Designing a nanobody against a bacterial four-helix bundle protein

How can a binder cover exposed hydrophobic side chains while accommodating the charged ones around them? That is the problem on this bacterial four-helix bundle protein, whose helical surface mixes isoleucine and phenylalanine with lysine and glutamate. Burying hydrocarbon is generally favorable, but stripping water from an unpaired charge is costly.

Target: MNNDQKSKKFDLEERTLNFAKKIIDLVKILPKNSVNFEHISQIVRSSGSMGANYREANDALGKKDFYMRIKICRKESKETKFWLELILHNNTGLANQIEPLISEASEFIKIFSAILNKVV

Starting nanobody: QVQLQESGGGLVQPGGSLRLSCAASGSVSSIVGMGWYRQAPGKQREQVATILDDGSTFYADSVKGRFTISRDNAKNTVYLQMNSLKPEDTAVYYCNAQVLTPKMSIENSWGQGTQVTVSS

Modelled complex:
């Protein structure tokens, strides 16, 4: 593939996938304790669900289905941010690894909100 | 369809400044967000800065405090003010717009790129 074809693949589907991969990388370095284990379960689900629902939105059956799927994406991005904030609170020594993920989750929330505003 | 016209690249010494411009035309009311990406030789294209329809801005960590993205809505133009330039900022800079299509999908529109070279 040439650079133009590769840059056409650089989109929200790829970006949400890469974010979920970064969440997995964070999980691998978290200390193994009961609180972290609970938060790990939740954040892996929510970050994966965000990307999966975005892919479904791009194959939506119509405007209402698209809107619903993007609302789910926003819900999951908000939830992912919440878990990251809890993980940061309980693992302050990893702030340099966690804070960029919080920033990226915040950006996803804004992106999905902007999409929803255009659908109305 | 959205068309993007970039300008403002060039050769500059370390510590210098450049201002990139990107004028959008066509279906501009469908734009969700605009931004700048860059690609250095042998590297993948990476996000530099994004501005969303609501005015929210986001920056790559490597450019925070040095680069500022802004928008002139009357001209449908986005600017990237690049201060304190470093040799590591050398790249082709691409304007990007994320556009909500009538079929309820998100499309990327890209400019042709403008070269920024930072060397003594």
């Amino acid at each position: 593939m040439n650079n133009d074809q590769k840059s056409k693949k650089f989109d929200l589907e790829e970006r949400t996938l890469n974010f979920a991969k970064k969440i997995i990388d964070l999980v691998k370095i978290l200390p193994k304790n009961s609180v972290n284990f609970e938060h790990i379960s939740q954040i892996v689900r929510s970050s994966g669900s965000m990307g999966a629902n975005y892919r479904e939105a791009n194959d939506a059956l119509g405007k209402k289905d698209f809107y619903m799927r993007i609302k789910i994406c926003r819900k999951e991005s908000k939830e992912t941010k919440f878990w990251l904030e809890l993980i940061l609170h309980n693992n302050t020594g990893l702030a340099n690894q966690i804070e960029p993920l919080i920033s990226e989750a915040s950006e996803f929330i804004k992106i999905f909100s902007a999409i929803l505003n255009k659908v109305v | 369809q959205v068309q993007l016209q970039e300008s403002g690249g060039g050769l500059v010494q370390p510590g210098g400044s450049l201002r990139l411009s990107c004028a959008a035309s066509g279906s501009v009311s469908s734009i969700v967000g605009m931004g700048w990406y860059r690609q250095a030789p042998g590297k993948q294209r990476e996000q530099v800065a994004t501005i969303l329809d609501d005015g929210s801005t986001f920056y790559a960590d490597s450019v925070k405090g040095r680069f500022t993205i802004s928008r002139d809505n009357a001209k449908n133009t986005v600017y990237l003010q690049m201060n304190s330039l470093k040799p590591e900022d050398t790249a082709v800079y691409y304007c990007n717009a994320q556009v909500l299509t009538p079929k309820m999908s998100i499309e990327n529109s890209w400019g042709q790129g403008t070269q920024v070279t930072v060397s003594s």

All structures and outcomes here come from computation, not measurement. Numbering runs sequentially along each chain and follows no antibody scheme. Each round mutates the incumbent, the best binder so far, and CDR1 to CDR3 are its binding loops.

1. Problem: Binder Phe58 in CDR2 rests on target Glu107 and Lys110, while Ser105 in CDR3 grazes target Asn58 and Phe66. What do F58M and S105R do? Solution: The pair scores above the starting design and is kept. Met58 adds target Ile111, and Arg105 hydrogen-bonds to the backbone of target Asn58, though binder Gln47 loses its bond to target Glu107. Flexible reach may help at either position.

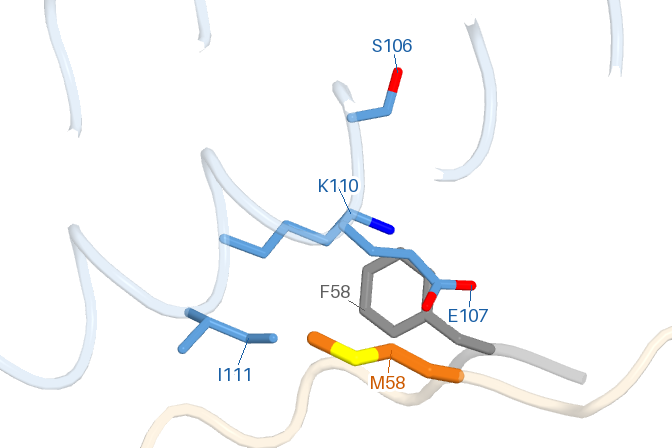
F58M is shown near target Glu107, Lys110 and Ile111, with the old side chain gray, the new one orange and the target blue. These views use one predicted model apiece and draw its polar contacts as dashes; some don't hold up in repeat predictions, and the text doesn't count them.

2. Problem: Binder Ser30 in CDR1 brushes target Lys118, and Leu100 in CDR3 sits against target Phe66, Lys118 and Val119. How do S30Y and L100G fare? Solution: They score far below the incumbent and are dropped. No reliable pose emerges. Glycine probably leaves a hydrophobic patch uncovered, although the bulky tyrosine could also interfere.

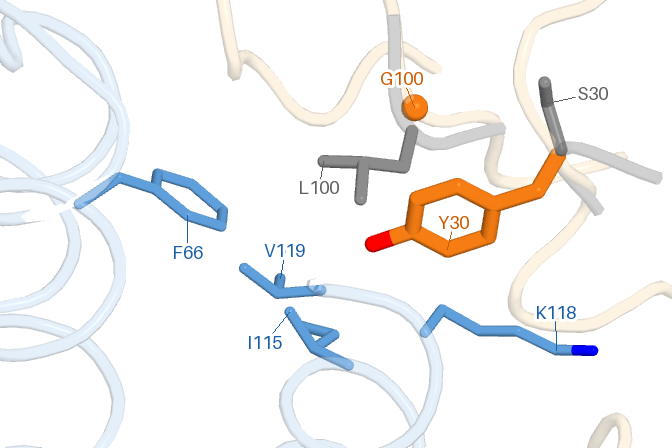
L100G and S30Y appear with target Phe66, Lys118 and Val119.

3. Problem: Binder Asp53 in CDR2 forms a salt bridge with target Lys118, and Met104 in CDR3 contacts target Lys63 and Phe66. What follows from D53S and M104P? Solution: This variant scores above the incumbent and replaces it. Ser53 gives up the bridge, Pro104 adds target Gly62, and the backbone of binder Ile106 bonds to target Asn58. Proline may settle the loop, and an exposed salt bridge may be worth little.

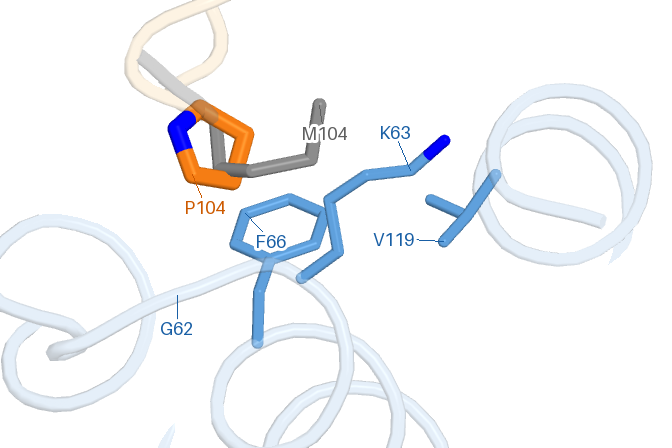
M104P is drawn beside target Gly62, Lys63 and Phe66.

4. Problem: Binder Tyr59 in CDR2 hardly reaches target Glu107, whereas Ile106 in CDR3 nestles against target Tyr54, Phe66 and Ile115. What happens with Y59H and I106S? Solution: Scoring far below the incumbent, they are discarded. The complex cannot be placed with confidence. Serine is plausibly too small and polar for that hydrophobic cluster, but this round does not separate the mutations.

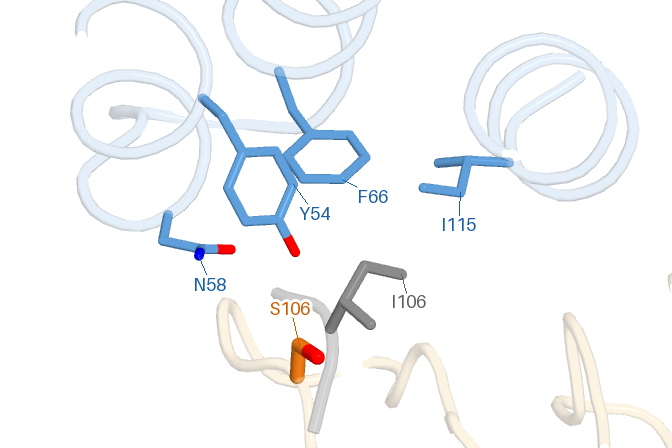
I106S is laid onto the earlier pose, near target Tyr54, Asn58, Phe66 and Ile115.

5. Problem: In CDR1, the backbone of Ser29 bonds to target Lys118, which binder Ile31 only skims. Binder Ile106 meets target Tyr54, Phe66 and Ile115. What about S29Q, I31Y and I106F? Solution: The trio scores about level, so the incumbent stays. The backbone bond passes to Tyr31, while Phe106 lies against target Leu12, Ile111 and Ile115. One set of hydrophobic contacts seems to substitute for another.

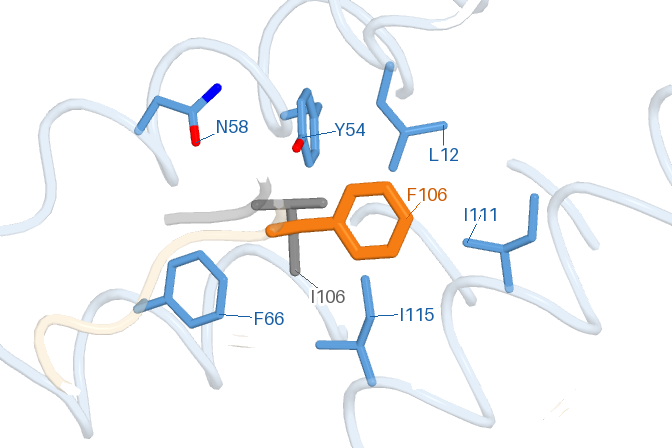
I106F is shown among target Leu12, Tyr54, Phe66, Ile111 and Ile115.

6. Problem: Binder Ser29 has its backbone bond to target Lys118. Ser56 in CDR2 and Gln98 in CDR3 lightly touch target Lys110 and Ile111, respectively. Where do S29D, S56A and Q98L land? Solution: They score above the incumbent, and all are carried forward. Their own contacts hardly change, but the backbones of binder Ile31 and Thr57 gain bonds to target Lys118 and Lys110, respectively. Subtle loop adjustment, or aspartate's charge near lysine, may contribute.

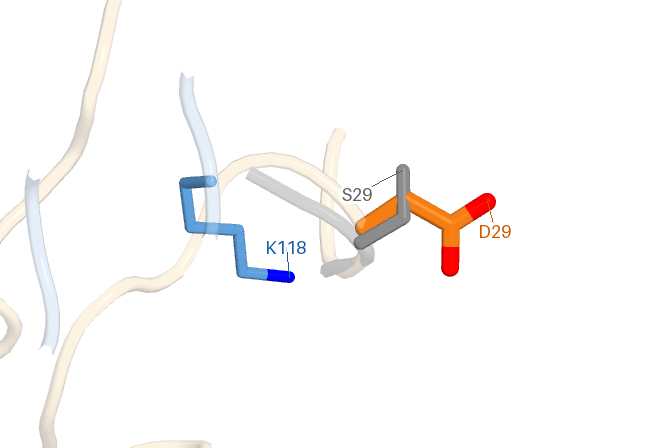
S29D appears beside target Lys118.

7. Problem: In CDR2, Thr57 bonds through its backbone to target Lys110, and Tyr59 grazes target Glu107. Binder Leu100 covers target Phe66, Lys118 and Val119. What do T57D, Y59R and L100F bring? Solution: The result is roughly a tie, and the incumbent remains. Asp57 keeps the backbone bond, Arg59 stays peripheral, and Phe100 adds target Lys63. Position 100 apparently accepts another large hydrophobic group.

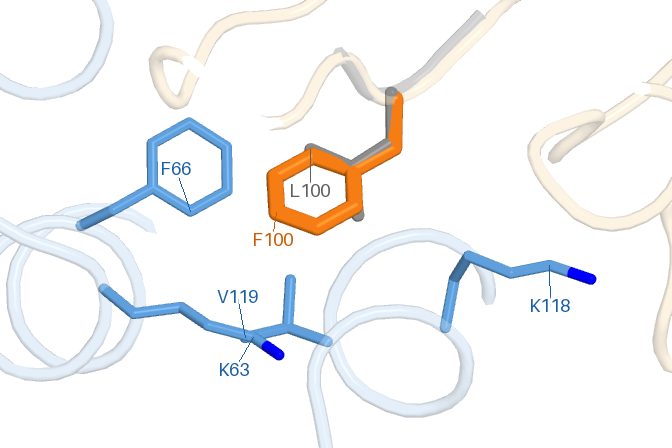
L100F is drawn with target Lys63, Phe66, Lys118 and Val119.

8. Problem: Binder Ser53 skims target Ala114 and Lys118, binder Met58 spans target Glu107, Lys110 and Ile111, and binder Pro104 meets target Gly62, Lys63 and Phe66. How do S53I, M58F and P104G compare? Solution: This combination scores far below the incumbent and is set aside. Without a trustworthy pose, the cause is uncertain. Glycine may loosen CDR3 and remove contact surface, or the bulkier residues may crowd CDR2.

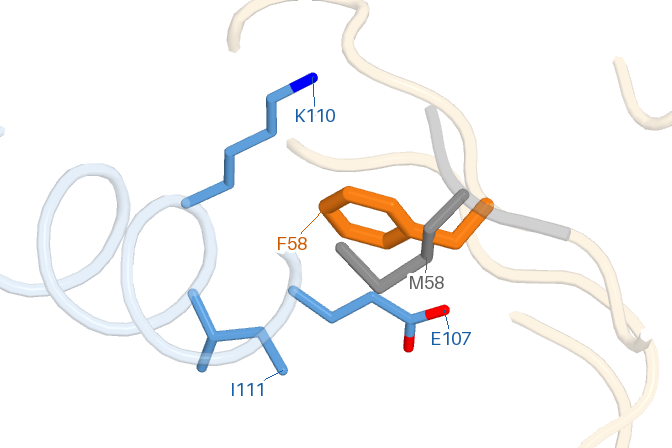
M58F is shown against target Glu107, Lys110 and Ile111.

9. Problem: Binder Asp54 in CDR2 brushes target Ala114 and Asn117, while binder Arg105 leans on target Asn58. What is the effect of D54N and R105S? Solution: They score on a par with the incumbent and are not adopted. Asn54 makes only glancing contacts, Ser105 still meets target Asn58, and binder Lys103 bonds to that residue's backbone. Neither original charge appears essential here.

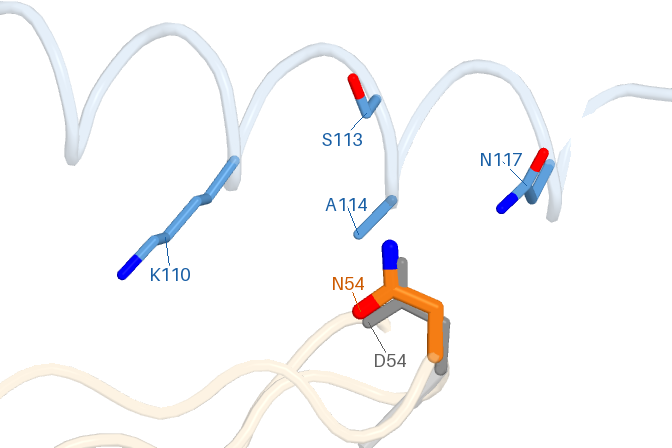
D54N appears near target Lys110, Ser113, Ala114 and Asn117.

10. Problem: Binder Leu52 in CDR2 covers target Lys110, Ile111 and Ala114, and binder Ile106 contacts target Tyr54, Phe66 and Ile115. What comes of L52V and I106T? Solution: The variant scores below the incumbent and is dropped. Val52 retains only target Ala114. Thr106 keeps target Phe66 and Ile115 and hydrogen-bonds to target Tyr54 and Asn58. The new bonds seemingly fail to repay the lost hydrophobic contact.

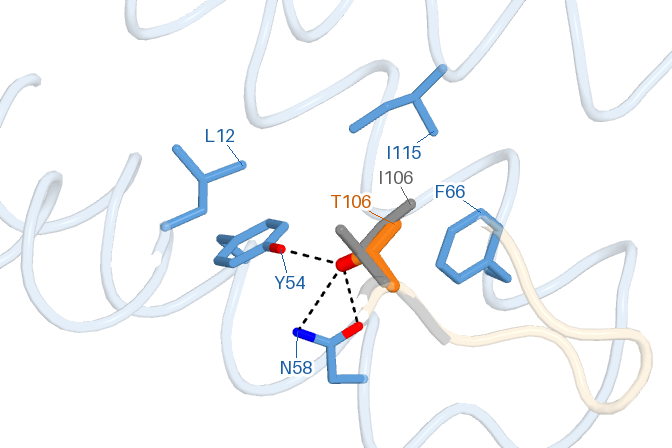
I106T is drawn among target Tyr54, Asn58, Phe66 and Ile115.

11. Problem: Binder Tyr59 grazes target Glu107, and Asn108 in CDR3 lies at the fringe of target Phe10, Asp11 and Leu12. How do Y59H and N108V score? Solution: They come out about even, leaving the incumbent in place. His59 remains marginal, Val108 rests on target Asp11, and binder Met58 loses target Lys110. Tolerance of Y59H here points to I106S as the likelier cause in round 4.

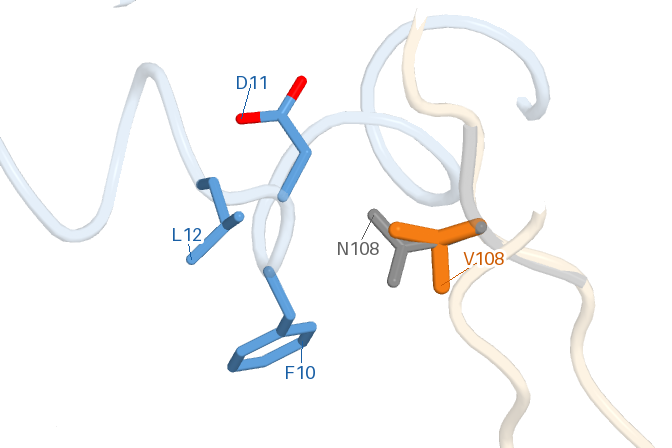
N108V is shown with target Phe10, Asp11 and Leu12.

12. Problem: Binder Met58 touches target Glu107, Lys110 and Ile111, and binder Arg105 touches target Asn58. What if M58F and R105S restore the starting residues? Solution: The reversal scores about the same as the incumbent, which stands. Phe58 lacks the contact with target Lys110, but Ser105 holds target Asn58, and binder Lys103 gains a bond to its backbone, perhaps in compensation.

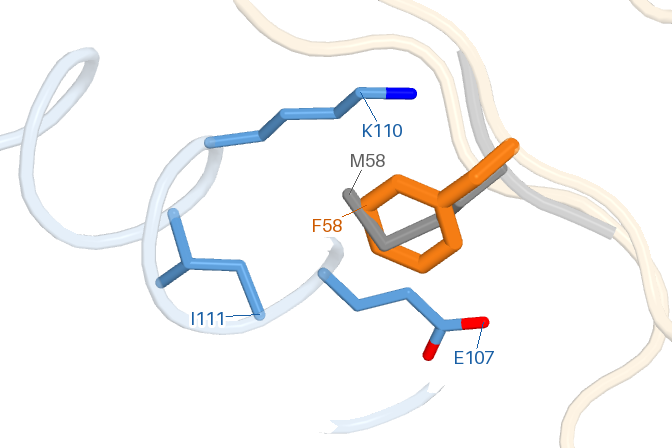
M58F appears alongside target Glu107, Lys110 and Ile111.

13. Problem: Binder Leu100 lies against target Phe66, Lys118 and Val119, and binder Pro104 against target Gly62, Lys63 and Phe66. What do L100M and P104L change? Solution: Together they score above the incumbent and are kept. Met100 holds the same partners, and Leu104 keeps target Lys63 and Phe66. Binder Ile106 exchanges target Phe66 and Asn58 for Leu12, while framework Tyr37 and Arg45 gain target Phe10 and Lys9, respectively. A more flexible CDR3 may let the whole nanobody seat better.

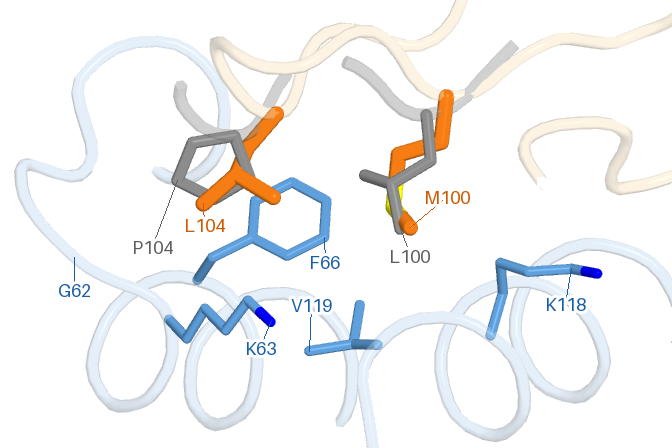
P104L and L100M are drawn with target Lys63, Phe66, Lys118 and Val119.

14. Problem: Binder Leu52 sits over target Lys110, Ile111 and Ala114, and its neighbor Ser53 skims target Ala114 and Lys118. How do L52R and S53P fare? Solution: They score far below the incumbent, and neither is retained. No dependable pose is found. Arginine would bring positive charge to a hydrophobic patch flanked by lysines, and proline could distort CDR2.

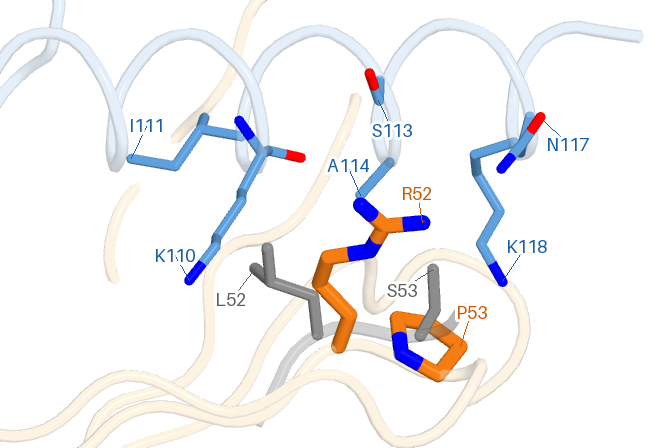
L52R and S53P are laid onto the earlier pose, near target Lys110, Ile111, Ala114 and Lys118.

15. Problem: Binder Leu52 covers that same patch, and the backbone of binder Thr57 bonds to target Lys110. Binder Asn108 now bonds to target Asp11 and the backbone of target Phe10. What results from L52R, T57I and N108F? Solution: The set scores far below the incumbent and is rejected. Its placement is unresolved. Sharing L52R with round 14 makes arginine a suspect, though phenylalanine also cannot form asparagine's side-chain hydrogen bonds.

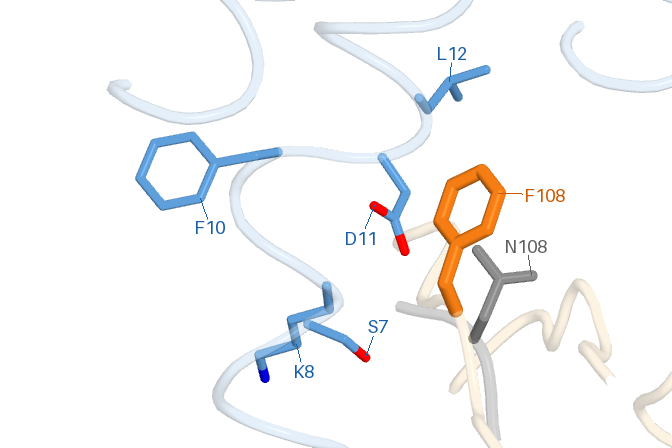
N108F is shown near target Phe10, Asp11 and Leu12.

16. Problem: Binder Leu104 contacts target Lys63 and Phe66, and binder Ile106 bridges target Leu12 and Ile115. What do L104H and I106V yield? Solution: The pair scores below the incumbent and is left behind. His104 keeps both partners, but Val106 reaches only target Ile115. Shorter reach is a plausible cause, and histidine's polarity may add to it.

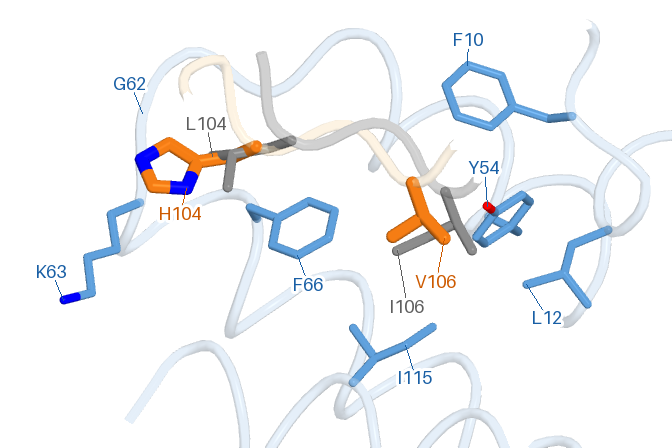
L104H and I106V appear with target Leu12, Lys63, Phe66 and Ile115.

17. Problem: Binder Met58 still spans target Glu107, Lys110 and Ile111, with binder Arg105 on target Asn58. How do M58F and R105S behave in this incumbent? Solution: This time they score below it and are dropped. Phe58 misses target Lys110, and Ser105 scarcely reaches target Asn58. Binder Arg45, Gln47 and Ile106 lose contacts with target Lys9, Glu107 and Leu12, respectively, and Arg45 nears the like charge of target Lys6. The contrast with round 12 suggests that these mutations depend on the surrounding CDR3.

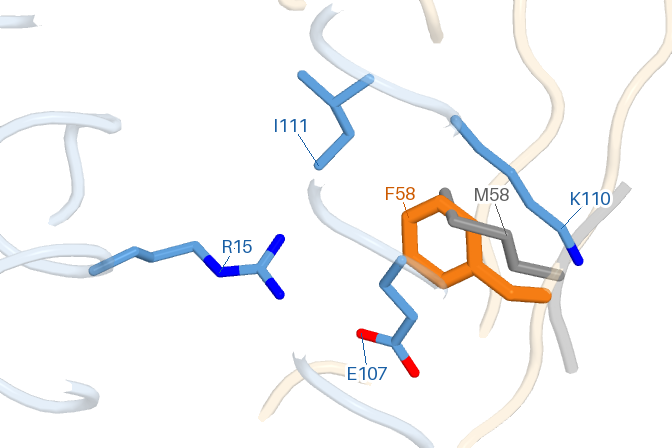
M58F is drawn near target Arg15, Glu107, Lys110 and Ile111.

The best design comes from round 13 and carries S29D, D53S, S56A, F58M, Q98L, L100M, M104L and S105R. It scores far above the start, with a confidently predicted interface.

Final nanobody: QVQLQESGGGLVQPGGSLRLSCAASGSVDSIVGMGWYRQAPGKQREQVATILSDGATMYADSVKGRFTISRDNAKNTVYLQMNSLKPEDTAVYYCNALVMTPKLRIENSWGQGTQVTVSS

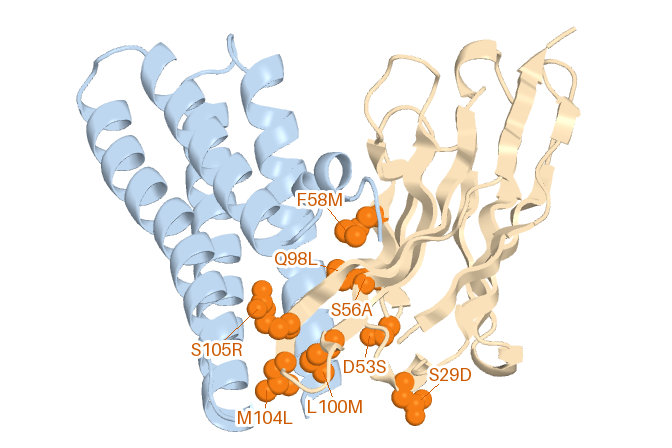
The final complex shows the target in pale blue and the binder in pale orange, with side chains changed from the start as orange spheres.

The predictions favor hydrophobic side chains with enough reach, although mutations always came in groups and individual roles are inferred. In CDR2, leucine at 52 suits target Lys110, Ile111 and Ala114, with methionine at 58 beside it. In CDR3, position 100 takes methionine, leucine or phenylalanine against target Phe66, Lys118 and Val119. Position 104 takes leucine or proline against target Lys63 and Phe66, and position 106 takes isoleucine or phenylalanine against target Ile115 and its neighbors.

Around this core, the favored design meets target Lys118 with the backbones of binder residues 29 and 31, and target Lys110 with that of residue 57, without needing a salt bridge from 53. Binder Arg105 rests on target Asn58, binder Asn108 bonds to target Phe10 and Asp11, and framework Tyr37, Arg45 and Trp110 surround target Phe10. The predictions argue against arginine or a shorter side chain at 52, glycine at 100 or 104, and small or polar residues at 106, even when they add hydrogen bonds.